Engineer: The target is uL23, a protein of the large ribosomal subunit from Euryarchaeota. The site spans helices and adjoining loops, and the binder is an antibody Fv, numbered sequentially along each chain.

Target: MILKYPYATEKASMIVERDGQLQFIVDRKASKGQIKVAIEKMFDQPVTRVRTLMNNRGEKKAMVSFSNPKAAEEILSRLGIM

Starting design: VH: QVQLQESGPGLVKPSETLSLTCTVSGFDFYFQSYHWVRQAPGKGLEWLGVIYYKGNTEYNTPFTSRLTISVDTSKNQFSLKLSSVTAADTAVYYCARGRFSPLHHWGQGTLVTVSS VL: EIVLTQSPDFQSVTPKEKVTITCRASQSVYVNLHWYQQKPDQSPKLLIKHASWLASGIPSRFSGSGSGTDFTLTINSLEAEDAATYYCQQYLNHRLTFGQGTKLEIK

The predicted pose of the binder on its target:
Amino acid sequence: MILKYPYATEKASMIVERDGQLQFIVDRKASKGQIKVAIEKMFDQPVTRVRTLMNNRGEKKAMVSFSNPKAAEEILSRLGIM
Amino acid sequence: QVQLQESGPGLVKPSETLSLTCTVSGFDFYFQSYHWVRQAPGKGLEWLGVIYYKGNTEYNTPFTSRLTISVDTSKNQFSLKLSSVTAADTAVYYCARGRFSPLHHWGQGTLVTVSS
Amino acid sequence: EIVLTQSPDFQSVTPKEKVTITCRASQSVYVNLHWYQQKPDQSPKLLIKHASWLASGIPSRFSGSGSGTDFTLTINSLEAEDAATYYCQQYLNHRLTFGQGTKLEIK
């Protein structure tokens, strides 16, 4: 399972509004390409960029940008997070 | 695979409420959106509204005062109620399922005629 | 409200010909534009999503292009089974709209 759960802190919400990036906690072994495919399959939205980092708890966080700059905000709204 | 089937009365009297149900095989409410779309005879497609995973809804502007979309997960169903109908509401009604924007799966449609 | 205007409304074409249908949005929809095929007495069927992504099971003679406000659906070698009405669709700002439709008939 590549995608675990959306990363929904107060800071993450500000980044969605500012930059249009969806943040997700993902499998530590997942590549950027695997994350792109998984996001596109789950949300049916073209992905333009994936960046990853490891957080202080050892979890891999993905920051995902879309061809539709409103996609991240609409995904979170439809999930009831925003 | 995924199949959608509309059901409900084919004839509704003016001023009454049109009520339809869509039964979904392989019902999975997670990340899915469930839509109602109609098509008047000889006319194009008209989107009515949607219900999402958390039960939140969005209705097309002309229908906001008359339309209710609801879900019953125990029966794998979502429903349409359109109040105060007139002859202008005569149409084939489709239910459809998508994830975000495109509508991947459609029911076969059911004709509802509004007539005295 | 984002209005989608298709052209032409109707076209009669010969098999094997290349067919082009356009959809123009009243404001930018980026790549959030989808195409459907509807045969008589049938439900719509998704052909193209996100302007250019071919839906599962759709023949490669169908293709889509465009971004922003101007979009094109192309059928490169028309077959008799392609006689249908075609619709474009967008879904931004909580409002889903369809184009008015383009009817193709085969000579």
């Amino acid at each position: 399972m590549i995608l675990k759960y959306p990363y929904a802190t107060e800071k993450a919400s500000m980044i969605v509004e500012r930059d249009g990036q969806l943040q997700f906690i993902v499998d530590r072994k997942a590549s950027k390409g695997q994350i792109k495919v998984a996001i596109e399959k789950m949300f049916d939205q073209p992905v333009t960029r994936v960046r990853t980092l490891m957080n202080n708890r050892g979890e891999k966080k993905a920051m995902v940008s879309f061809s539709n700059p409103k996609a991240a905000e609409e995904i979170l709204s439809r999930l009831g997070i925003m | 695979q995924v199949q959608l089937q509309e059901s409900g009365p084919g004839l509704v009297k003016p001023s009454e409420t049109l009520s339809l149900t869509c039964t979904v095989s392989g019902f999975d409410f997670y990340f899915q959106s469930y839509h109602w779309v109609r098509q008047a005879p000889g006319k194009g497609l008209e989107w009515l509204g949607v219900i999402y995973y958390k039960g939140n809804t969005e209705y097309n502007t002309p229908f906001t005062s008359r339309l209710t979309i609801s879900v019953d997960t125990s029966k794998n169903q979502f429903s349409l109620k359109l109040s105060s109908v007139t002859a202008a509401d005569t149409a084939v009604y489709y239910c459809a399922r998508g994830r975000f924007s495109p509508l991947h799966h459609w029911g076969q449609g059911t004709l509802v005629t509004v007539s005295s | 409200e984002i209005v989608l205007t298709q052209s032409p409304d109707f076209q009669s074409v010969t098999p094997k010909e290349k067919v082009t249908i356009t959809c123009r949005a009243s404001q930018s929809v980026y790549v959030n534009l989808h195409w459907y095929q509807q045969k008589p007495d049938q439900s719509p069927k998704l052909l193209i999503k996100h302007a250019s992504w071919l839906a599962s099971g759709i023949p490669s003679r169908f293709s889509g292009s465009g971004s922003g406000t101007d979009f094109t659906l192309t059928i490169n070698s028309l077959e008799a089974e392609d006689a249908a009405t075609y619709y474009c669709q967008q879904y931004l700002n909580h409002r889903l709209t369809f184009g008015q439709g383009t009817k193709l008939e085969i000579k």

Analyst: Every structure and every shift in binding here is predicted, not measured.

Engineer: The first step combines heavy Pro102Thr and light His50Asn. The proline grazes target Asp44; the histidine hydrogen-bonds to that residue's backbone and lies against target Asp44, Gln45 and Pro46. Better, worse or tie?

Analyst: Better, as predicted against the start, so this becomes the parent sequence. Heavy Thr102 still grazes target Asp44, while light Asn50 keeps the backbone bond and Pro46 contact. Light Val31 now reaches target Pro46 and light Asn32 bonds to target Gln45, although heavy His104 loses its bond to target Asp44. The smaller asparagine may let its neighbours settle closer, but neither change is isolated.

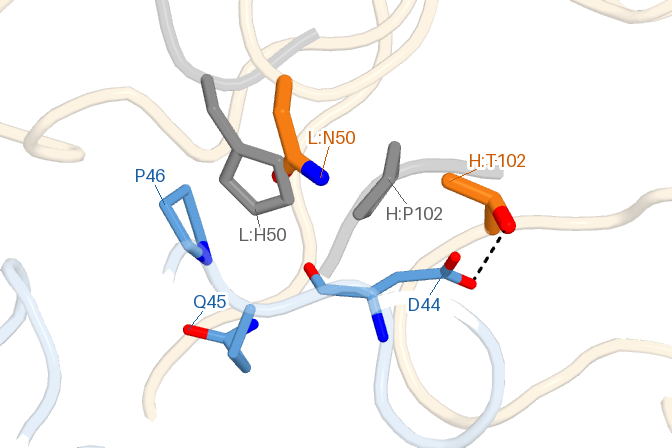
Light His50Asn and heavy Pro102Thr beside target Asp44, Gln45 and Pro46, with old side chains gray, new ones orange and target residues blue. Only one of the repeated predictions is pictured each time, with dashes for its possible hydrogen bonds; only those that persist from model to model count as bonds in the text.

Engineer: Heavy Lys54 just brushes target Leu79. Is binding impaired by Lys54His?

Analyst: No, predicted binding is preserved, and the parent sequence stays. Histidine is equally peripheral, which probably explains the tie.

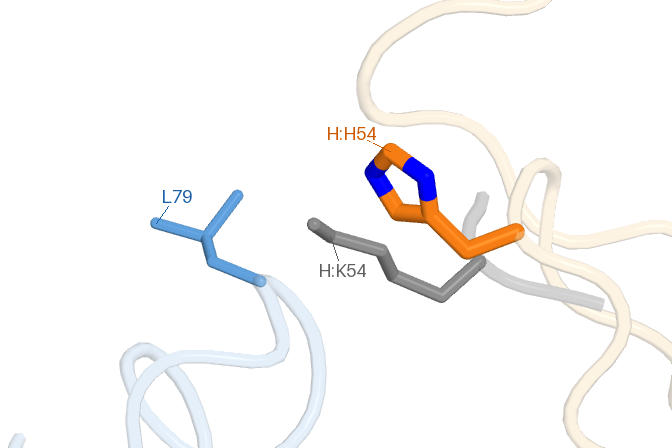
Heavy Lys54His beside target Leu79.

Engineer: Heavy Tyr52 rests against target Arg78. Would Tyr52Asp bind better or worse than the parent sequence?

Analyst: Worse, by prediction. Aspartate makes no lasting contact, and light Asn32 loses its bond to target Gln45. Despite its complementary charge, aspartate seems too short to replace the ring's packing.

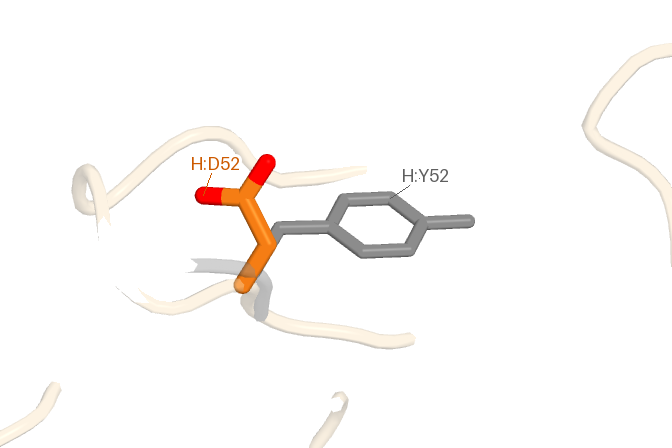
Heavy Tyr52Asp, with no target residue near enough to draw.

Engineer: Light Tyr30 lies against target Asn68 and Pro69, and light Tyr91 against target Arg78. How would you tag light Tyr30Gln with Tyr91Leu?

Analyst: Far worse in the model, with no reliable bound arrangement. Losing both aromatic surfaces plausibly costs packing, though their shares are unknown.

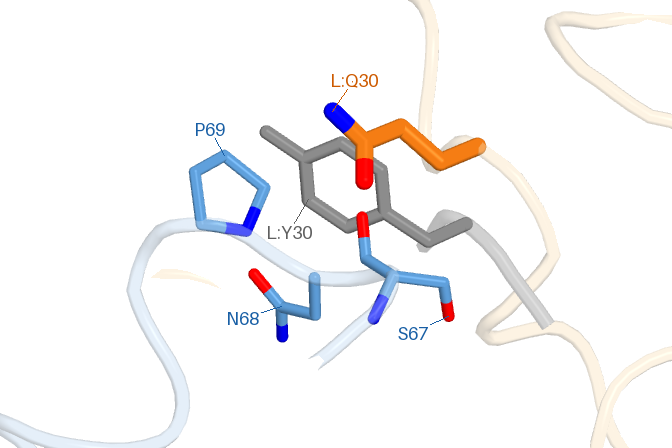
Light Tyr30Gln beside target Ser67, Asn68 and Pro69.

Engineer: Light Asn50 bonds to the target's Asp44 backbone, and light Trp53 covers target Glu40 and Pro46. Do Asn50His and Trp53Glu together impair binding?

Analyst: Yes, predicted binding is impaired, and the new contacts are uncertain. Glutamate may be repelled by this acidic patch, but restoring histidine could also contribute.

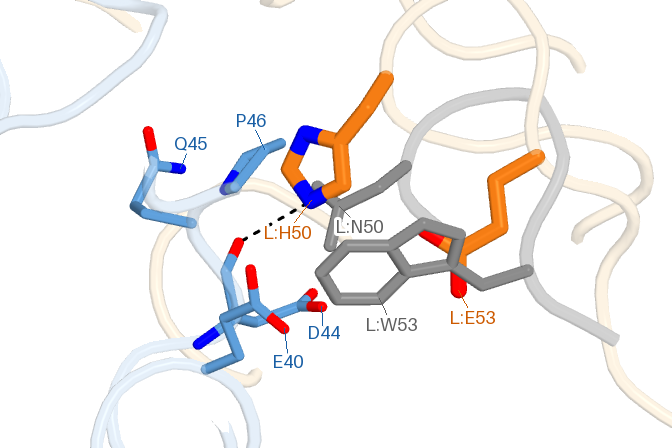
Light Asn50His and Trp53Glu beside target Glu40, Asp44, Gln45 and Pro46.

Engineer: Back to heavy Tyr52, against target Arg78. Would Tyr52Asn bind better or worse?

Analyst: Worse, the model says. Asparagine only skims target Ser77 and Arg78, and a new bond from heavy Lys54 to the target's Gly80 backbone doesn't compensate. As with aspartate, a short polar side chain apparently offers too little surface.

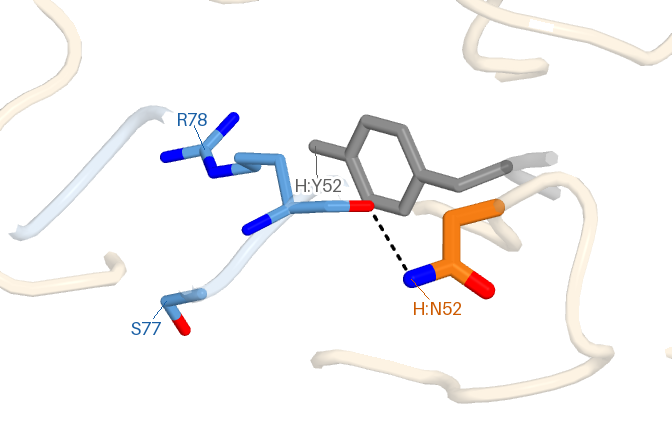
Heavy Tyr52Asn beside target Ser77 and Arg78.

Engineer: Light Asn32 bonds to target Gln45, and light Trp53 covers target Glu40 and Pro46. Tag Asn32Glu with Trp53Thr: better, worse or tie?

Analyst: Far worse, computationally, with no dependable placement. Threonine probably leaves the proline uncovered, and glutamate may be too long for its position.

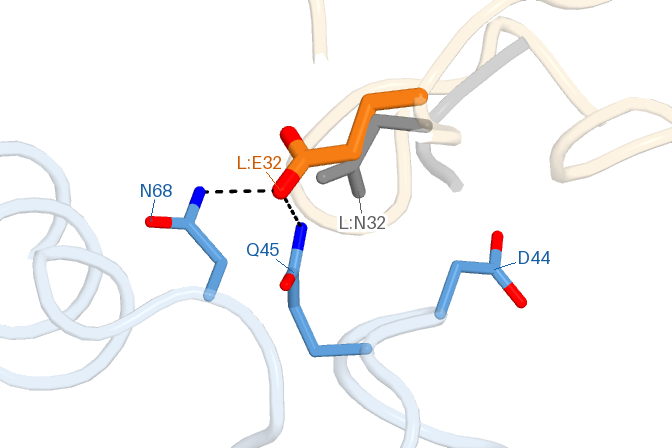
Light Asn32Glu beside target Asp44, Gln45 and Asn68.

Engineer: Light Asn50 holds the target's Asp44 backbone and touches Pro46; light Asn93 grazes target Glu74. Is binding impaired by Asn50Lys with Asn93Asp?

Analyst: Yes, severely in the prediction, which leaves the geometry unresolved. Lysine might crowd the target loop, while aspartate might repel target Glu74.

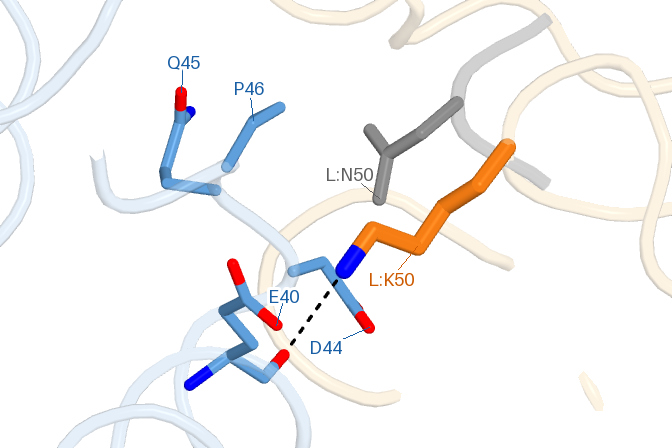
Light Asn50Lys beside target Glu40, Asp44, Gln45 and Pro46.

Engineer: Light Val31 sits against target Pro46. Would Val31Leu bind better or worse?

Analyst: Neither; expected binding is about the same. Leucine meets the same proline, so its extra carbon seems to add nothing.

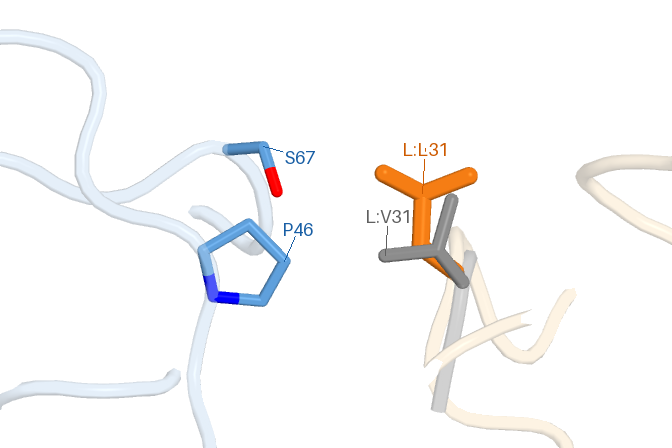
Light Val31Leu beside target Pro46 and Ser67.

Engineer: Heavy Ser101 brushes target Asp44 and Gln45, and light Tyr91 leans on target Arg78. Which tag fits Ser101Arg with Tyr91Phe?

Analyst: Far worse, by prediction, without a trustworthy structure. Arginine may not fit where serine does, or the tyrosine hydroxyl may matter; this pair cannot tell us which.

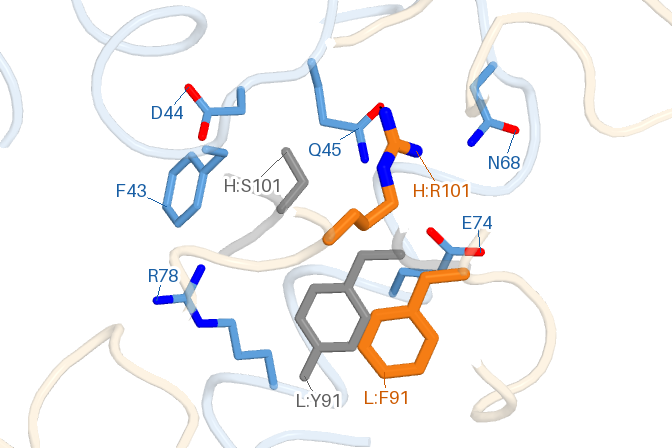
Heavy Ser101Arg and light Tyr91Phe beside target Phe43, Asp44, Gln45, Asn68, Glu74 and Arg78.

Engineer: Heavy Phe100 nestles against target Glu74, Ile75 and Arg78. Does Phe100Ile impair binding?

Analyst: No, modelled binding is preserved. Isoleucine touches target Phe43, Ile75 and Arg78, and its backbone bonds to that arginine, suggesting that hydrophobic bulk suffices without a ring. The parent sequence is still the one from the first step.

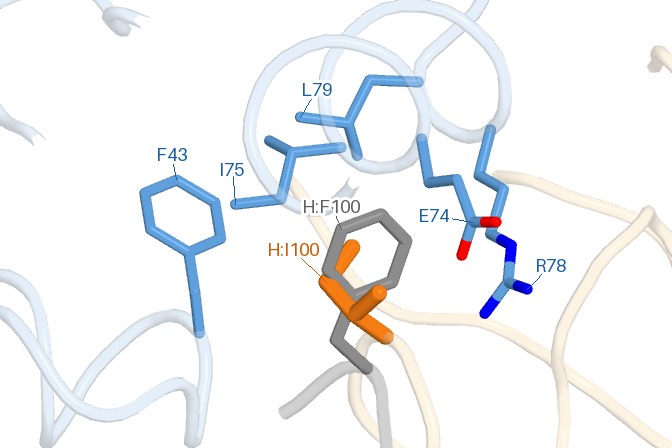
Heavy Phe100Ile beside target Phe43, Glu74, Ile75, Arg78 and Leu79.

Engineer: Heavy Lys54 skims target Leu79, while heavy Arg99 bonds to the target's Lys41 backbone and touches Met42. Would Lys54Trp with Arg99Trp bind better or worse?

Analyst: Far worse is the prediction, and no clear pose emerges. Rigid indoles may be hard to accommodate, and the backbone bond is probably lost.

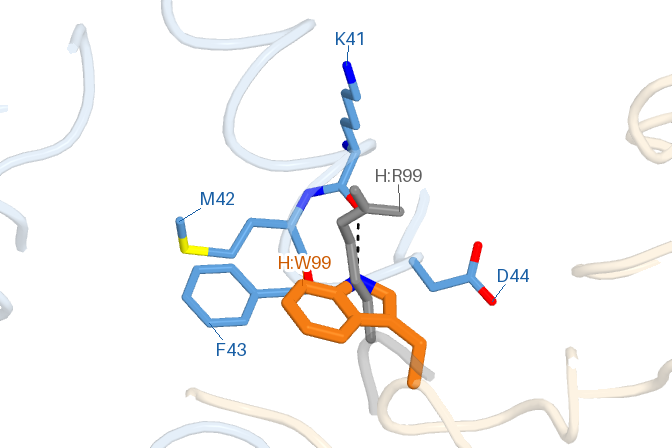
Heavy Arg99Trp beside target Lys41, Met42, Phe43 and Asp44.

Engineer: The next step pairs heavy Arg99Lys with light Asn32Asp. The old residues bond to the target's Lys41 backbone and Gln45, respectively. Better, worse or tie?

Analyst: Far better in the model, and both enter the parent sequence. Heavy Lys99 keeps the backbone bond and lies against target Asp44, to which heavy His104 bonds again. Light Asp32 bonds to both target Gln45 and Asn68. A flexible cation near an acid and a short carboxylate between amides both look suitable, so neither gets sole credit.

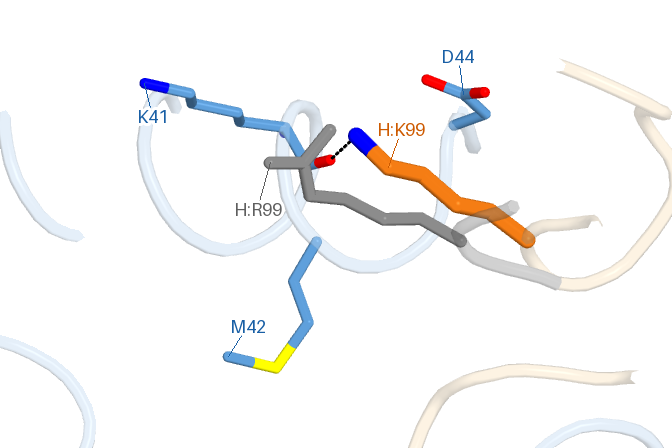
Heavy Arg99Lys beside target Lys41, Met42 and Asp44.

Engineer: Heavy Lys54 now grazes target Leu79 and Gly80, and light Trp53 covers target Glu40, Asp44 and Pro46. Is binding impaired by Lys54Ser with Trp53Thr?

Analyst: Yes, predicted binding falls. Heavy Ser54 bonds to the target's Arg78 backbone, but heavy Asn56 stops doing so, and light Thr53 holds no stable contact. Every variant lacking this tryptophan fares worse, which suggests its broad face matters, though it never changes alone.

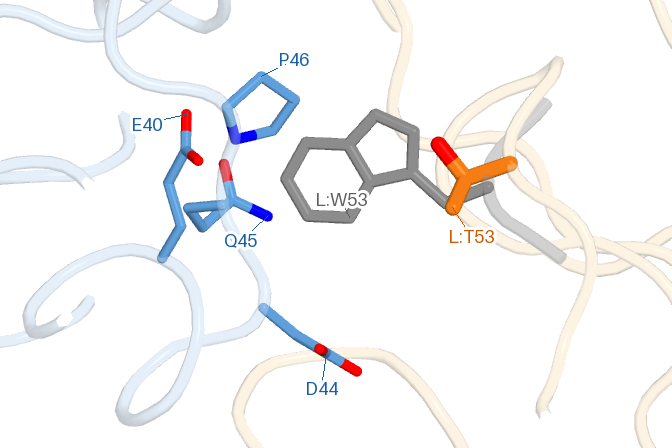
Light Trp53Thr beside target Glu40, Asp44, Gln45 and Pro46.

Engineer: Heavy Tyr30 lightly touches target Pro6 and Leu79. Would Tyr30Asp bind better or worse?

Analyst: Neither; computed binding is about the same, and tyrosine stays. Aspartate has no persistent contact, but there is apparently little to lose.

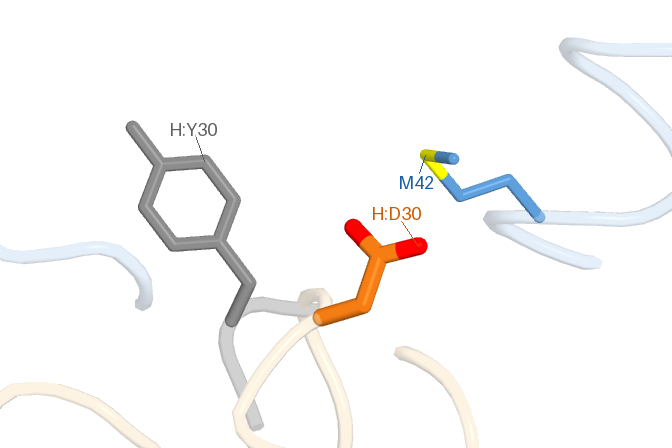
Heavy Tyr30Asp with target Met42.

Engineer: Light Asp32 bonds to target Gln45 and Asn68. Light Tyr91 meets target Arg78 through packing and a backbone bond. How would you tag Asp32Ser with Tyr91Arg?

Analyst: Worse, by prediction, so neither is kept. Serine retains only the bond to target Asn68, and the new arginine presses against the like charge of target Arg78. Both the lost bond and repulsion could contribute.

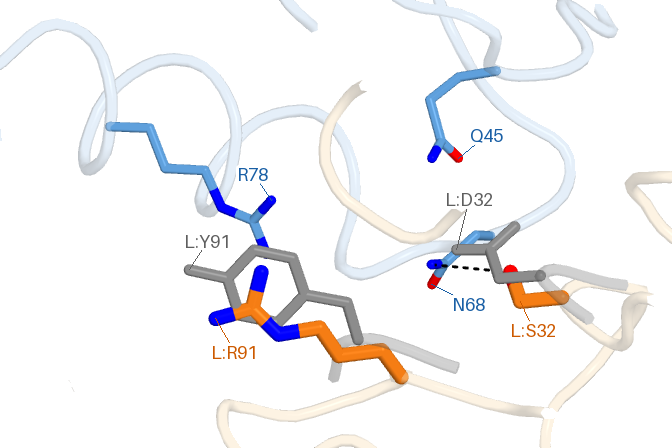
Light Asp32Ser and Tyr91Arg beside target Gln45, Asn68 and Arg78.

Engineer: Heavy Tyr52 still rests against target Arg78. Is binding impaired by Tyr52Met?

Analyst: Not at all; predicted binding is enhanced, and the change is kept. Methionine maintains that contact, while heavy Phe31 gains target Ile75 and Arg78 and leaves Met42. Heavy Asn56 loses its bond to the target backbone, and heavy Phe100 loses target Phe43. A long, flexible nonpolar chain may supply the packing that aspartate and asparagine lack while letting its neighbours adjust.

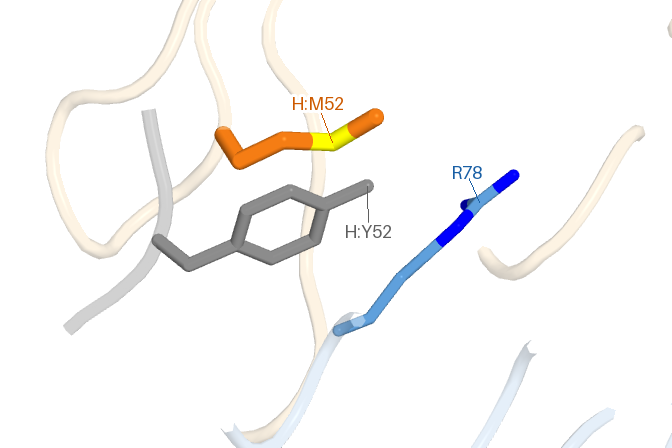
Heavy Tyr52Met beside target Arg78.

Engineer: Which design ranks best overall?

Analyst: The one carrying heavy Tyr52Met, Arg99Lys and Pro102Thr with light Asn32Asp and His50Asn. It is predicted to bind far better than the start, with a confidently modelled interface.

Final design: VH: QVQLQESGPGLVKPSETLSLTCTVSGFDFYFQSYHWVRQAPGKGLEWLGVIMYKGNTEYNTPFTSRLTISVDTSKNQFSLKLSSVTAADTAVYYCARGKFSTLHHWGQGTLVTVSS VL: EIVLTQSPDFQSVTPKEKVTITCRASQSVYVDLHWYQQKPDQSPKLLIKNASWLASGIPSRFSGSGSGTDFTLTINSLEAEDAATYYCQQYLNHRLTFGQGTKLEIK

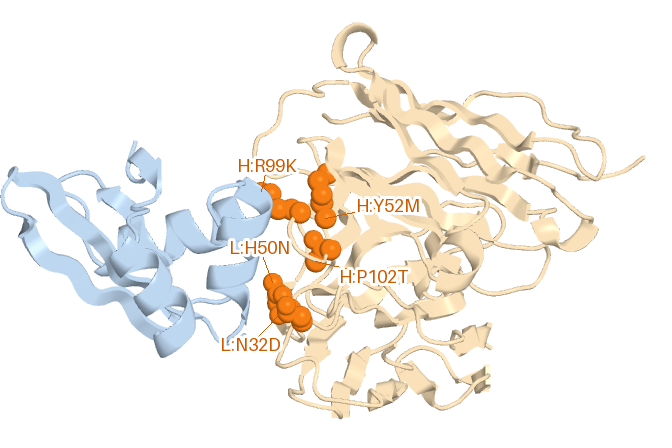
The final complex, with the target pale blue, the binder pale orange and side chains that differ from the start as orange spheres.

Engineer: What does this target want from a binder?

Analyst: The predictions favor polar partners around target Asp44: hydrogen bonds from heavy Thr102, heavy His104 and light Asn50, a salt bridge from light Lys49, and heavy Lys99 alongside, reaching the target's Lys41 backbone. A short acceptor, light Asp32, suits target Gln45 and Asn68.

They also favor nonpolar bulk along target Ile75, Arg78 and Leu79, supplied by heavy Phe31, Met52 and Phe100, with isoleucine tolerated at 100. Light Trp53 covers target Pro46, and light Tyr30 and Tyr91 look worth keeping, although the evidence for all three comes from paired changes.

The predictions disfavor short polar residues at heavy 52. Less certainly, they warn against bulky replacements at heavy 99 and 101, long side chains at light 32 and 50, and like charges beside target Glu40, Glu74 or Arg78.